Reading a two-helix binder against a BON domain, one mutation at a time

The target is a BON domain-containing protein from Myxococcia, possibly one domain of a longer chain: MMHLDRPYEFDDDEARTRLRALADYWHAKHGIAATWTEDEVTLSGRVKGVKFEGRVQIGGGHVKAEVKAGFLAEKLGGRHYVQRKLDDYLDPAKTIEALQARVPR
The binder is a 71-residue minibinder, which begins as: DPPLSFDEIIIIIAIIKVQRIYQRADALAKAEKEGGGDDDEIQEEIDEMEDEAFAVIFEAEQILMERRRRQ

The site on the target mixes greasy and charged residues. Val47, Val50, Phe52, Phe71, Leu72, Ala73 and Leu76 offer hydrophobic surface, with the glycines Gly49, Gly70, Gly77 and Gly78 among them. Tyr25, His30, His80 and Tyr81 add aromatic rings that can also take part in polar contacts. Lys29, Arg84, Lys85 and Arg102 bring positive charge, and Asp88 is a lone negative neighbor.

The binder meets this surface with two helices. On the first, Ile11 and Ile15 lie against target Leu72 and Leu76, Tyr22 against His80 and Arg84, and Asp26 pairs with Arg84. On the second, Glu50 and Asp51 face the target's basic residues and tyrosines, Phe54, Ile57 and Phe58 cover the greasy surface, and Glu61 reaches the backbone of Phe71, Leu72 and Ala73. Every structure and every effect on binding described here is computed by a model that predicts the complex and judges its interface; none is measured. Each variant is compared with the parent, meaning the best design so far.

If you tried E50K and E61D together in the binder, what outcome for binding would you anticipate? A decline, according to the prediction, so the starting design remains the parent. Both residues sit on the second helix. In the parent, Glu50 forms salt bridges with target Arg84 and Lys85 and touches Tyr81, while Glu61 hydrogen-bonds to the target backbone. The variant has no reliably predicted placement, so its new contacts cannot be read. Lysine at 50 would put positive charge beside two basic residues, a likely source of trouble, though this pair alone cannot prove it.

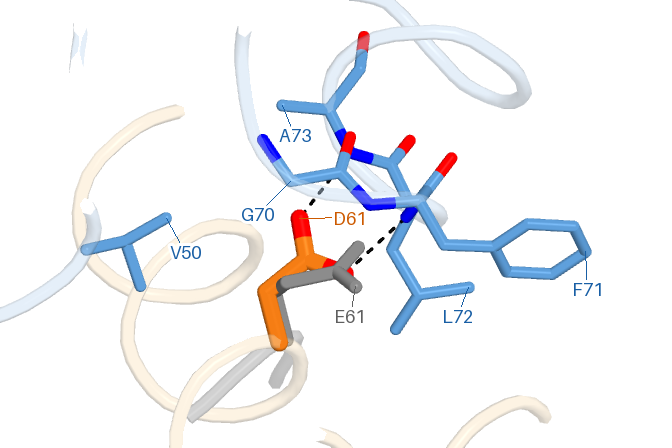
E61D in close-up, with the old side chain gray, the new one orange and target residues Val50, Gly70, Phe71, Leu72 and Ala73 blue. Only one of the repeated predictions is pictured each time, with dashes for its possible hydrogen bonds; the discussion ignores those that don't recur across predictions.

After E61D alone, does the binder bind the target more or less avidly? More avidly, the model predicts, and the variant becomes the parent. Asp61 keeps the hydrogen bonds from its side chain to the backbone of target Phe71, Leu72 and Ala73, and gives up contacts with Val50 and Phe71. Nearby, Ile57 gains Leu72. Perhaps the shorter acid suits this spot while keeping its charge. The result also isolates E50K as the costly half of the previous pair.

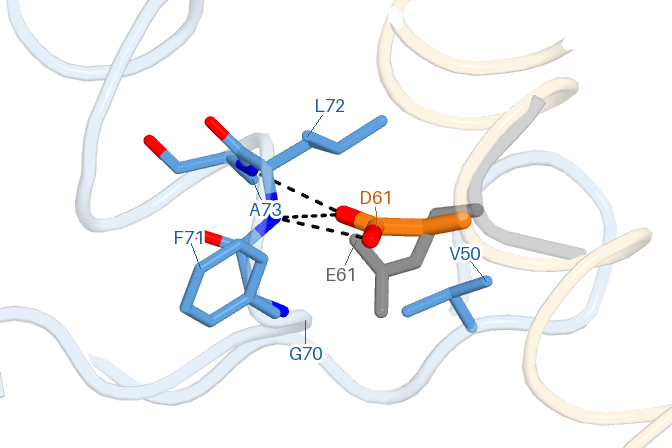
E61D in close-up, with target residues Val50, Gly70, Phe71, Leu72 and Ala73.

Evaluate the effect of Y22F with F58M on the affinity of the binder for the target. Predicted affinity increases, and both mutations are carried forward. On the first helix, Phe22 keeps the old contacts with target His80 and Arg84 and adds Tyr81. On the second, Met58 stays against Val47, Lys48 and Val50 but leaves Phe52, Ala69 and Ala73, while Phe54 picks up Phe52. Losing the tyrosine's hydroxyl may suit a ring used mainly for packing. The two mutations arrive together, so neither can claim the gain.

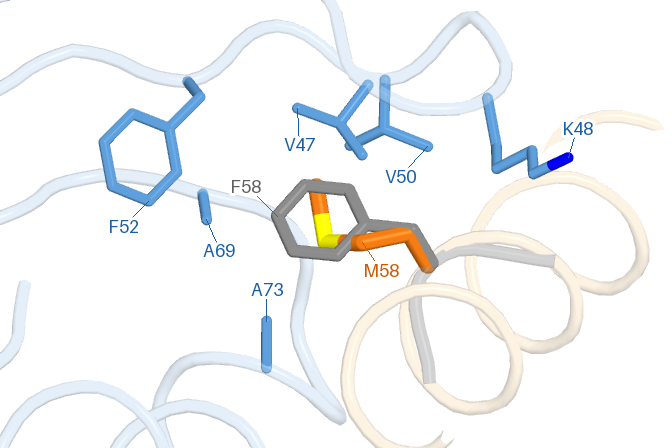
F58M in close-up, with target residues Val47, Lys48, Val50, Phe52, Ala69 and Ala73.

If you tried F54H and D61E, what outcome for binding would you anticipate? A steep decline, by prediction; the parent stands. Phe54, on the second helix, lies against target His30, Val47, Phe52 and Tyr81, and D61E restores the longer acid of the starting design. The model finds no trustworthy placement for the variant. Histidine is more polar than phenylalanine, which may be a poor exchange in such greasy company, but the pair does not separate the two effects.

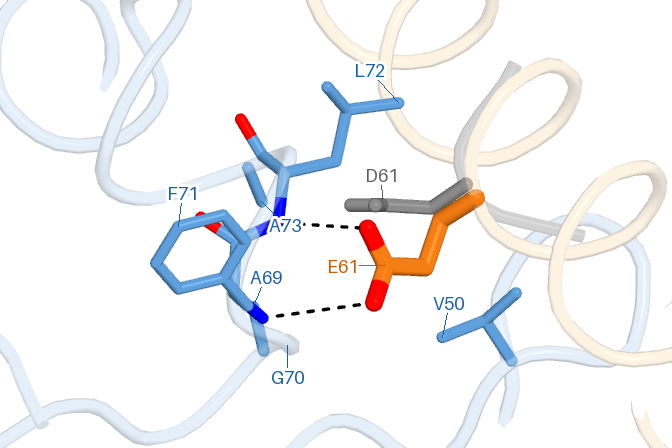
D61E in close-up, with target residues Val50, Ala69, Gly70, Phe71, Leu72 and Ala73.

After A25W, does the binder bind the target more or less avidly? Far less avidly, it is predicted, and the mutation is dropped. Ala25, on the first helix, makes only slight contact with target Arg84. Trp25 leans fully against that arginine, yet Phe22 loses Tyr81 and Arg84, and Asp26 loses its salt bridge with Arg84. The likely reason is size: the large ring gains one contact at the expense of its neighbors' better ones.

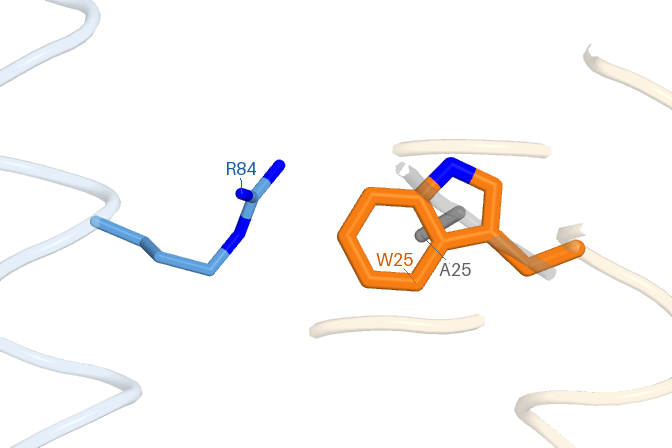
A25W in close-up, with target residue Arg84.

Evaluate the effect of F22T with Q43E on the affinity of the binder for the target. Predicted affinity falls sharply, and the parent is kept. Phe22 touches target His80, Tyr81 and Arg84; Thr22 holds none of them. Gln43, near the start of the second helix, lies against Arg102, whereas Glu43 sits near the like-charged Asp88. Asp51 does gain a salt bridge with Lys85. Losing an aromatic ring and bringing two acids together could both hurt, and the shares remain unknown.

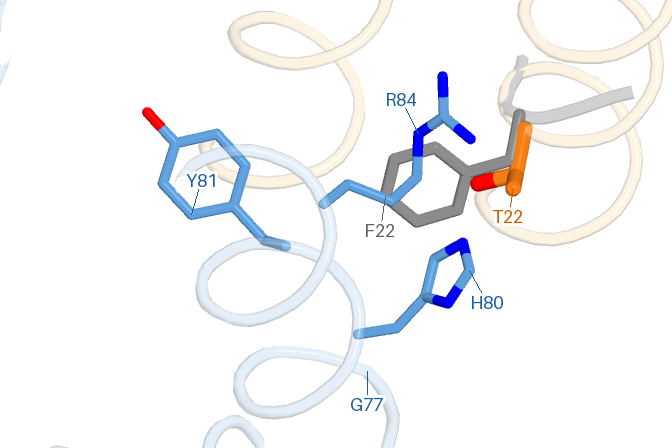
F22T in close-up, with target residues Gly77, His80, Tyr81 and Arg84.

If you tried A29E and Q62Y, what outcome for binding would you anticipate? An improvement, in the model's estimate, and the variant becomes the parent. Ala29, late in the first helix, has no lasting contact with the target; Glu29 forms a salt bridge with Arg84. Gln62, on the second helix, lies against Val50, and Tyr62 covers Gly49 as well. Added opposite charge and a larger aromatic surface both fit the gain, but the mutations are not tested apart.

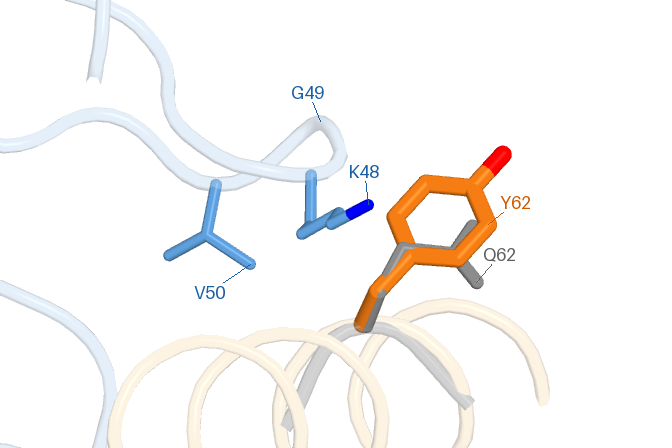
Q62Y in close-up, with target residues Lys48, Gly49 and Val50.

After I15W and M58F, does the binder bind the target more or less avidly? Less avidly, by prediction, so neither mutation is kept. Trp15, on the first helix, still meets target Leu76, as Ile15 does. Phe58 regains Phe52 and Ala73 beyond the parent's Val47, Lys48 and Val50, while Phe54 gives up Phe52. Contacts at the mutated positions are kept or increased, so they do not explain the decline. Tryptophan's bulk is one possible cause, and the pair leaves the blame unassigned.

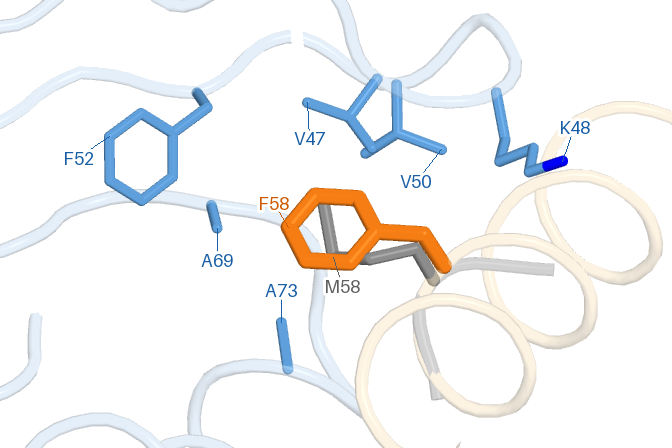
M58F in close-up, with target residues Val47, Lys48, Val50, Phe52, Ala69 and Ala73.

Evaluate the effect of I15L on the affinity of the binder for the target. No discernible effect is predicted, and the parent stays as it is. Isoleucine and leucine are greasy side chains of the same size, and either one rests against target Leu76. That similarity probably accounts for the result.

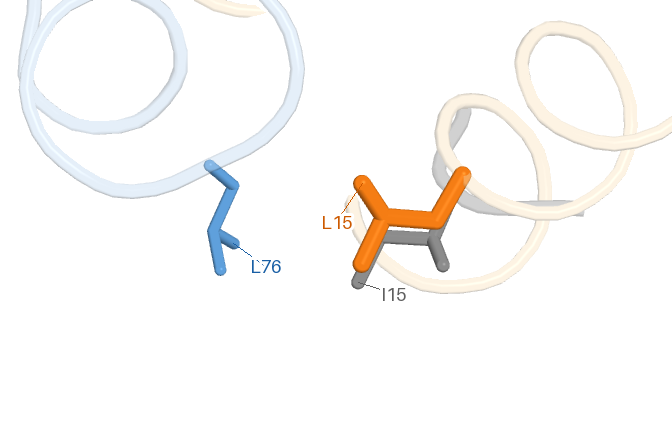
I15L in close-up, with target residue Leu76.

If you tried D61Y, what outcome for binding would you anticipate? A large decline, the model suggests, and the parent stands. Asp61 hydrogen-bonds to the backbone of target Phe71, Leu72 and Ala73. Tyr61 instead spreads over Val50, Ala69, Leu72 and Ala73, and those hydrogen bonds vanish. Elsewhere, Asp51 loses its hydrogen bond to Tyr81 and Phe54 loses Phe52. More greasy contact evidently does not make up for these losses; the missing polar contacts are the likeliest reason.

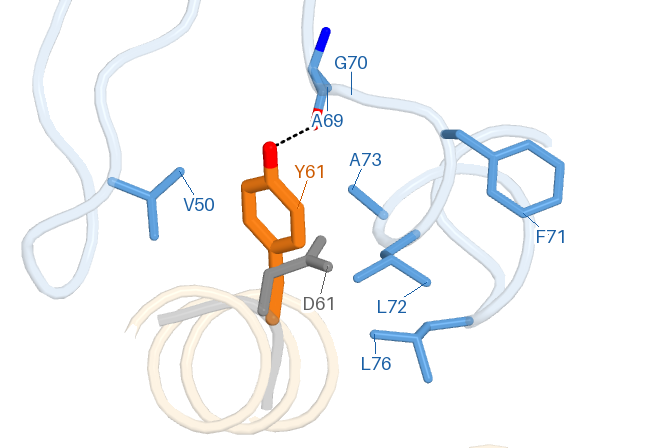
D61Y in close-up, with target residues Val50, Ala69, Gly70, Phe71, Leu72, Ala73 and Leu76.

After L64V, does the binder bind the target more or less avidly? More avidly, it is predicted, and the variant becomes the parent. Residue 64 is on the second helix, and valine touches target Leu72 just as leucine does. The differences lie elsewhere: Asp47 gains a salt bridge with Arg102 and Asp51 one with Lys85, Ile57 trades Leu72 for Leu76, and Met65 loses Val50. The added charge pairs may help, though why a smaller side chain at 64 should bring them is not clear from the contacts.

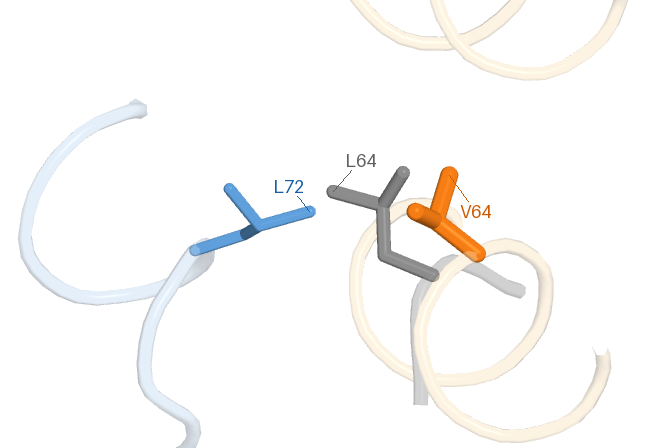
L64V in close-up, with target residue Leu72.

Evaluate the effect of D61H on the affinity of the binder for the target. The prediction shows no discernible effect, and the parent is retained. His61 keeps the contacts with target Val50, Gly70, Leu72 and Ala73, along with hydrogen bonds to the backbone of Leu72 and Ala73; only the one to Phe71 goes. Histidine is polar too, which may be why it can stand in for aspartate here.

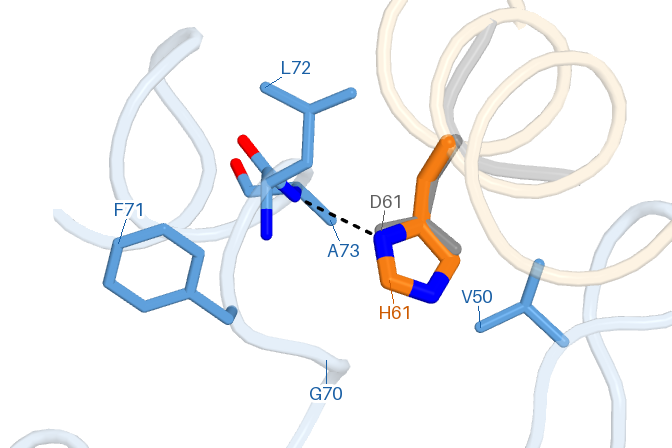
D61H in close-up, with target residues Val50, Gly70, Phe71, Leu72 and Ala73.

If you tried I11Y and F54H, what outcome for binding would you anticipate? A severe decline, by prediction; the parent is unchanged. Ile11, on the first helix, meets target Leu72, and Phe54 meets His30, Val47, Phe52 and Tyr81. The variant's placement is too uncertain for its contacts to be read. Both mutations put a more polar side chain against greasy surface, a plausible cause, but their effects cannot be separated.

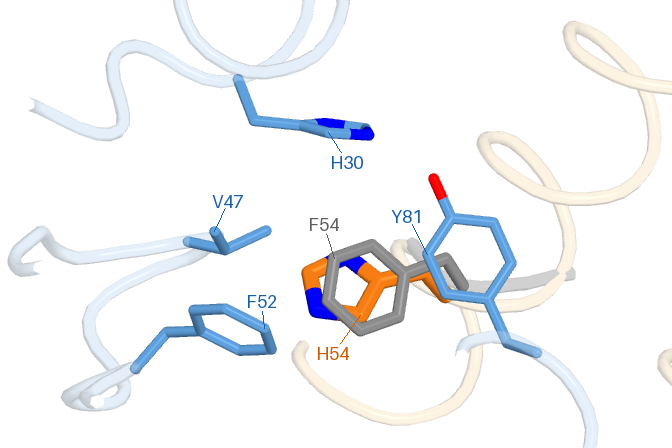
F54H in close-up, the variant laid onto the earlier design's pose, with target residues His30, Val47, Phe52 and Tyr81.

After D51L, does the binder bind the target more or less avidly? Much less avidly, the model predicts, and the mutation is not kept. Asp51, on the second helix, hydrogen-bonds to target Tyr25, His30 and Tyr81 and pairs with Lys85. Leu51 can only lie against His30, Val47 and Tyr81. The binder also moves on the target: Glu44 and Asp47 find new polar partners, but Phe22 loses Tyr81 and Arg84, and Asp26 loses Arg84. Removing a charge from such a polar, basic setting is the probable cause.

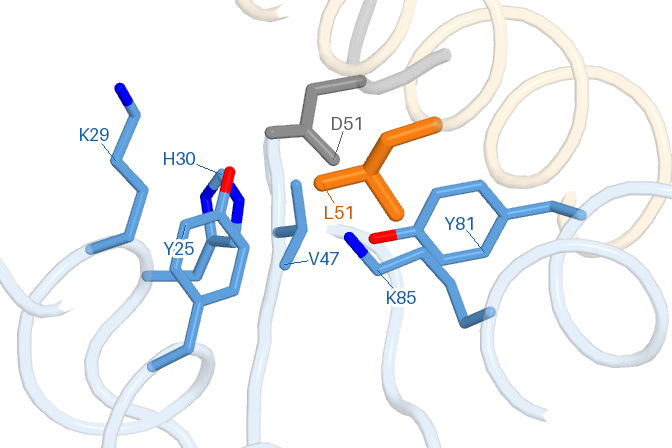
D51L in close-up, with target residues Tyr25, Lys29, His30, Val47, Tyr81 and Lys85.

Evaluate the effect of V18T on the affinity of the binder for the target. Predicted affinity decreases, and the parent stays. Residue 18, on the first helix, only grazes target Leu76, whether it is valine or threonine. Met58 even gains contact with Ala69. Threonine is more polar than valine, but the contacts themselves do not explain the decline.

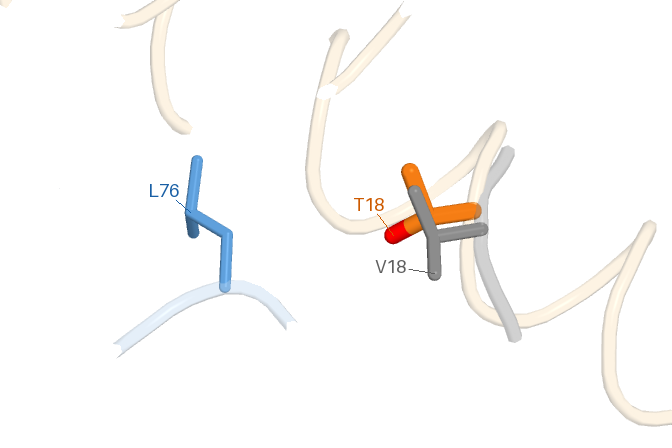
V18T in close-up, with target residue Leu76.

If you tried I57M, what outcome for binding would you anticipate? Essentially no change, by prediction, so the parent is kept. Ile57, on the second helix, touches target Ala73, Leu76, Gly77 and Gly78, and Met57 touches the same four. Ala14 gains Leu76 and Met58 gains Ala69, while Met65 loses Leu72. One flexible greasy side chain seems able to replace another here.

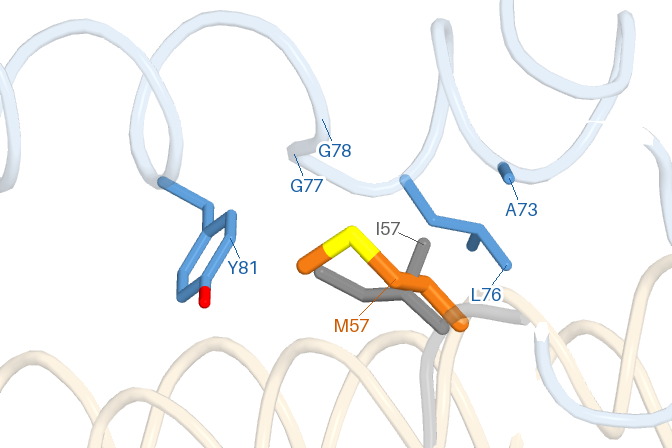
I57M in close-up, with target residues Ala73, Leu76, Gly77, Gly78 and Tyr81.

After Q23A and E41D, does the binder bind the target more or less avidly? Apparently neither; predicted binding looks unchanged, and the parent stands. Residue 23 is on the first helix and residue 41 on the second, and neither has a lasting contact with the target before or after. With no direct role at the interface, little effect is unsurprising.

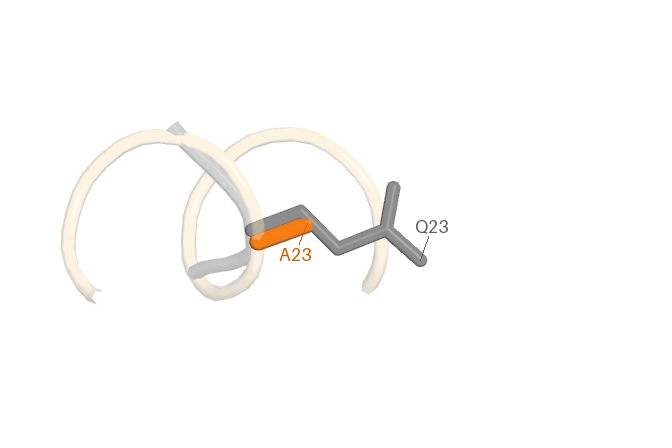
Q23A in close-up, with no target residue near enough to be drawn.

Evaluate the effect of F22W with V64I on the affinity of the binder for the target. Predicted affinity drops sharply, and the parent is kept. Trp22 still meets target His80, Tyr81 and Arg84, but Ile64 has only a faint contact with Leu72. Asp51 loses its hydrogen bond to His30, Phe54 loses His30, and Asp61 loses Ala73. Both new side chains are larger, so crowding is a reasonable guess, with no way to divide the cost between them.

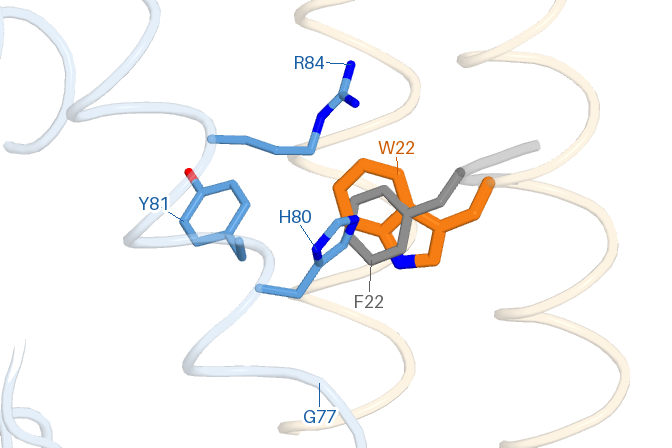
F22W in close-up, with target residues Gly77, His80, Tyr81 and Arg84.

The best design overall is therefore the parent that L64V produced, carrying Y22F, A29E, F58M, E61D, Q62Y and L64V. It is predicted to bind far better than the starting design, through a confidently modelled interface: DPPLSFDEIIIIIAIIKVQRIFQRADALEKAEKEGGGDDDEIQEEIDEMEDEAFAVIMEADYIVMERRRRQ

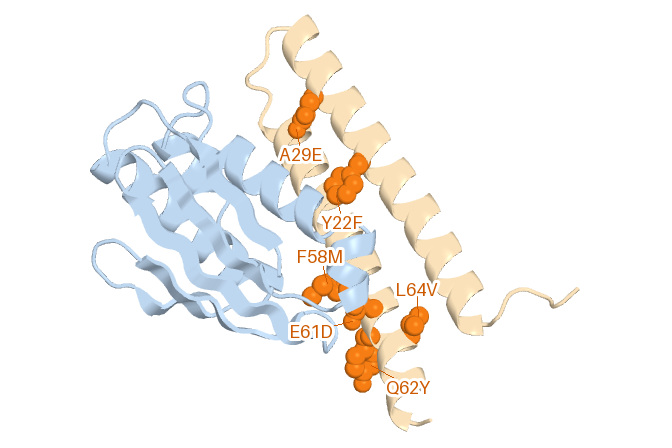
The whole final complex, with the target pale blue, the binder pale orange and the side chains that differ from the start shown as orange spheres.

What does this target want from a binder? The predictions favor acids facing its basic residues. Glu50 answers Arg84 and Lys85, and lysine there is costly. Asp51 serves Tyr25, His30, Tyr81 and Lys85, and leucine cannot replace it. Position 61 wants a compact polar side chain that reaches the backbone of residues 71 to 73: aspartate improves on glutamate, histidine does as well as aspartate, and tyrosine fails. Asp26 and Glu29 both pair with Arg84, although Glu29 arrived together with Tyr62, so its own worth is unproven.

Between the charges, the predictions favor greasy side chains of fitting size. Phe54 and Phe22 appear important, since every variant that replaces either of them in the improved designs declines sharply, but each time with a second mutation alongside. Positions 15 and 57 are forgiving: leucine serves as well as isoleucine at 15, and methionine as well as isoleucine at 57. Valine is favored over leucine at 64, and over threonine at 18. Whether methionine truly beats phenylalanine at 58 remains open, because both comparisons include another change.

The things to avoid are positive charge at 50, loss of the acid at 51, and bulk at 25, where tryptophan disturbs its neighbors. An acid at 43, close to target Asp88, is suspect but untested alone. Above all, count what a new contact displaces: several variants touch more of the target at the mutated position and are still predicted to bind less well.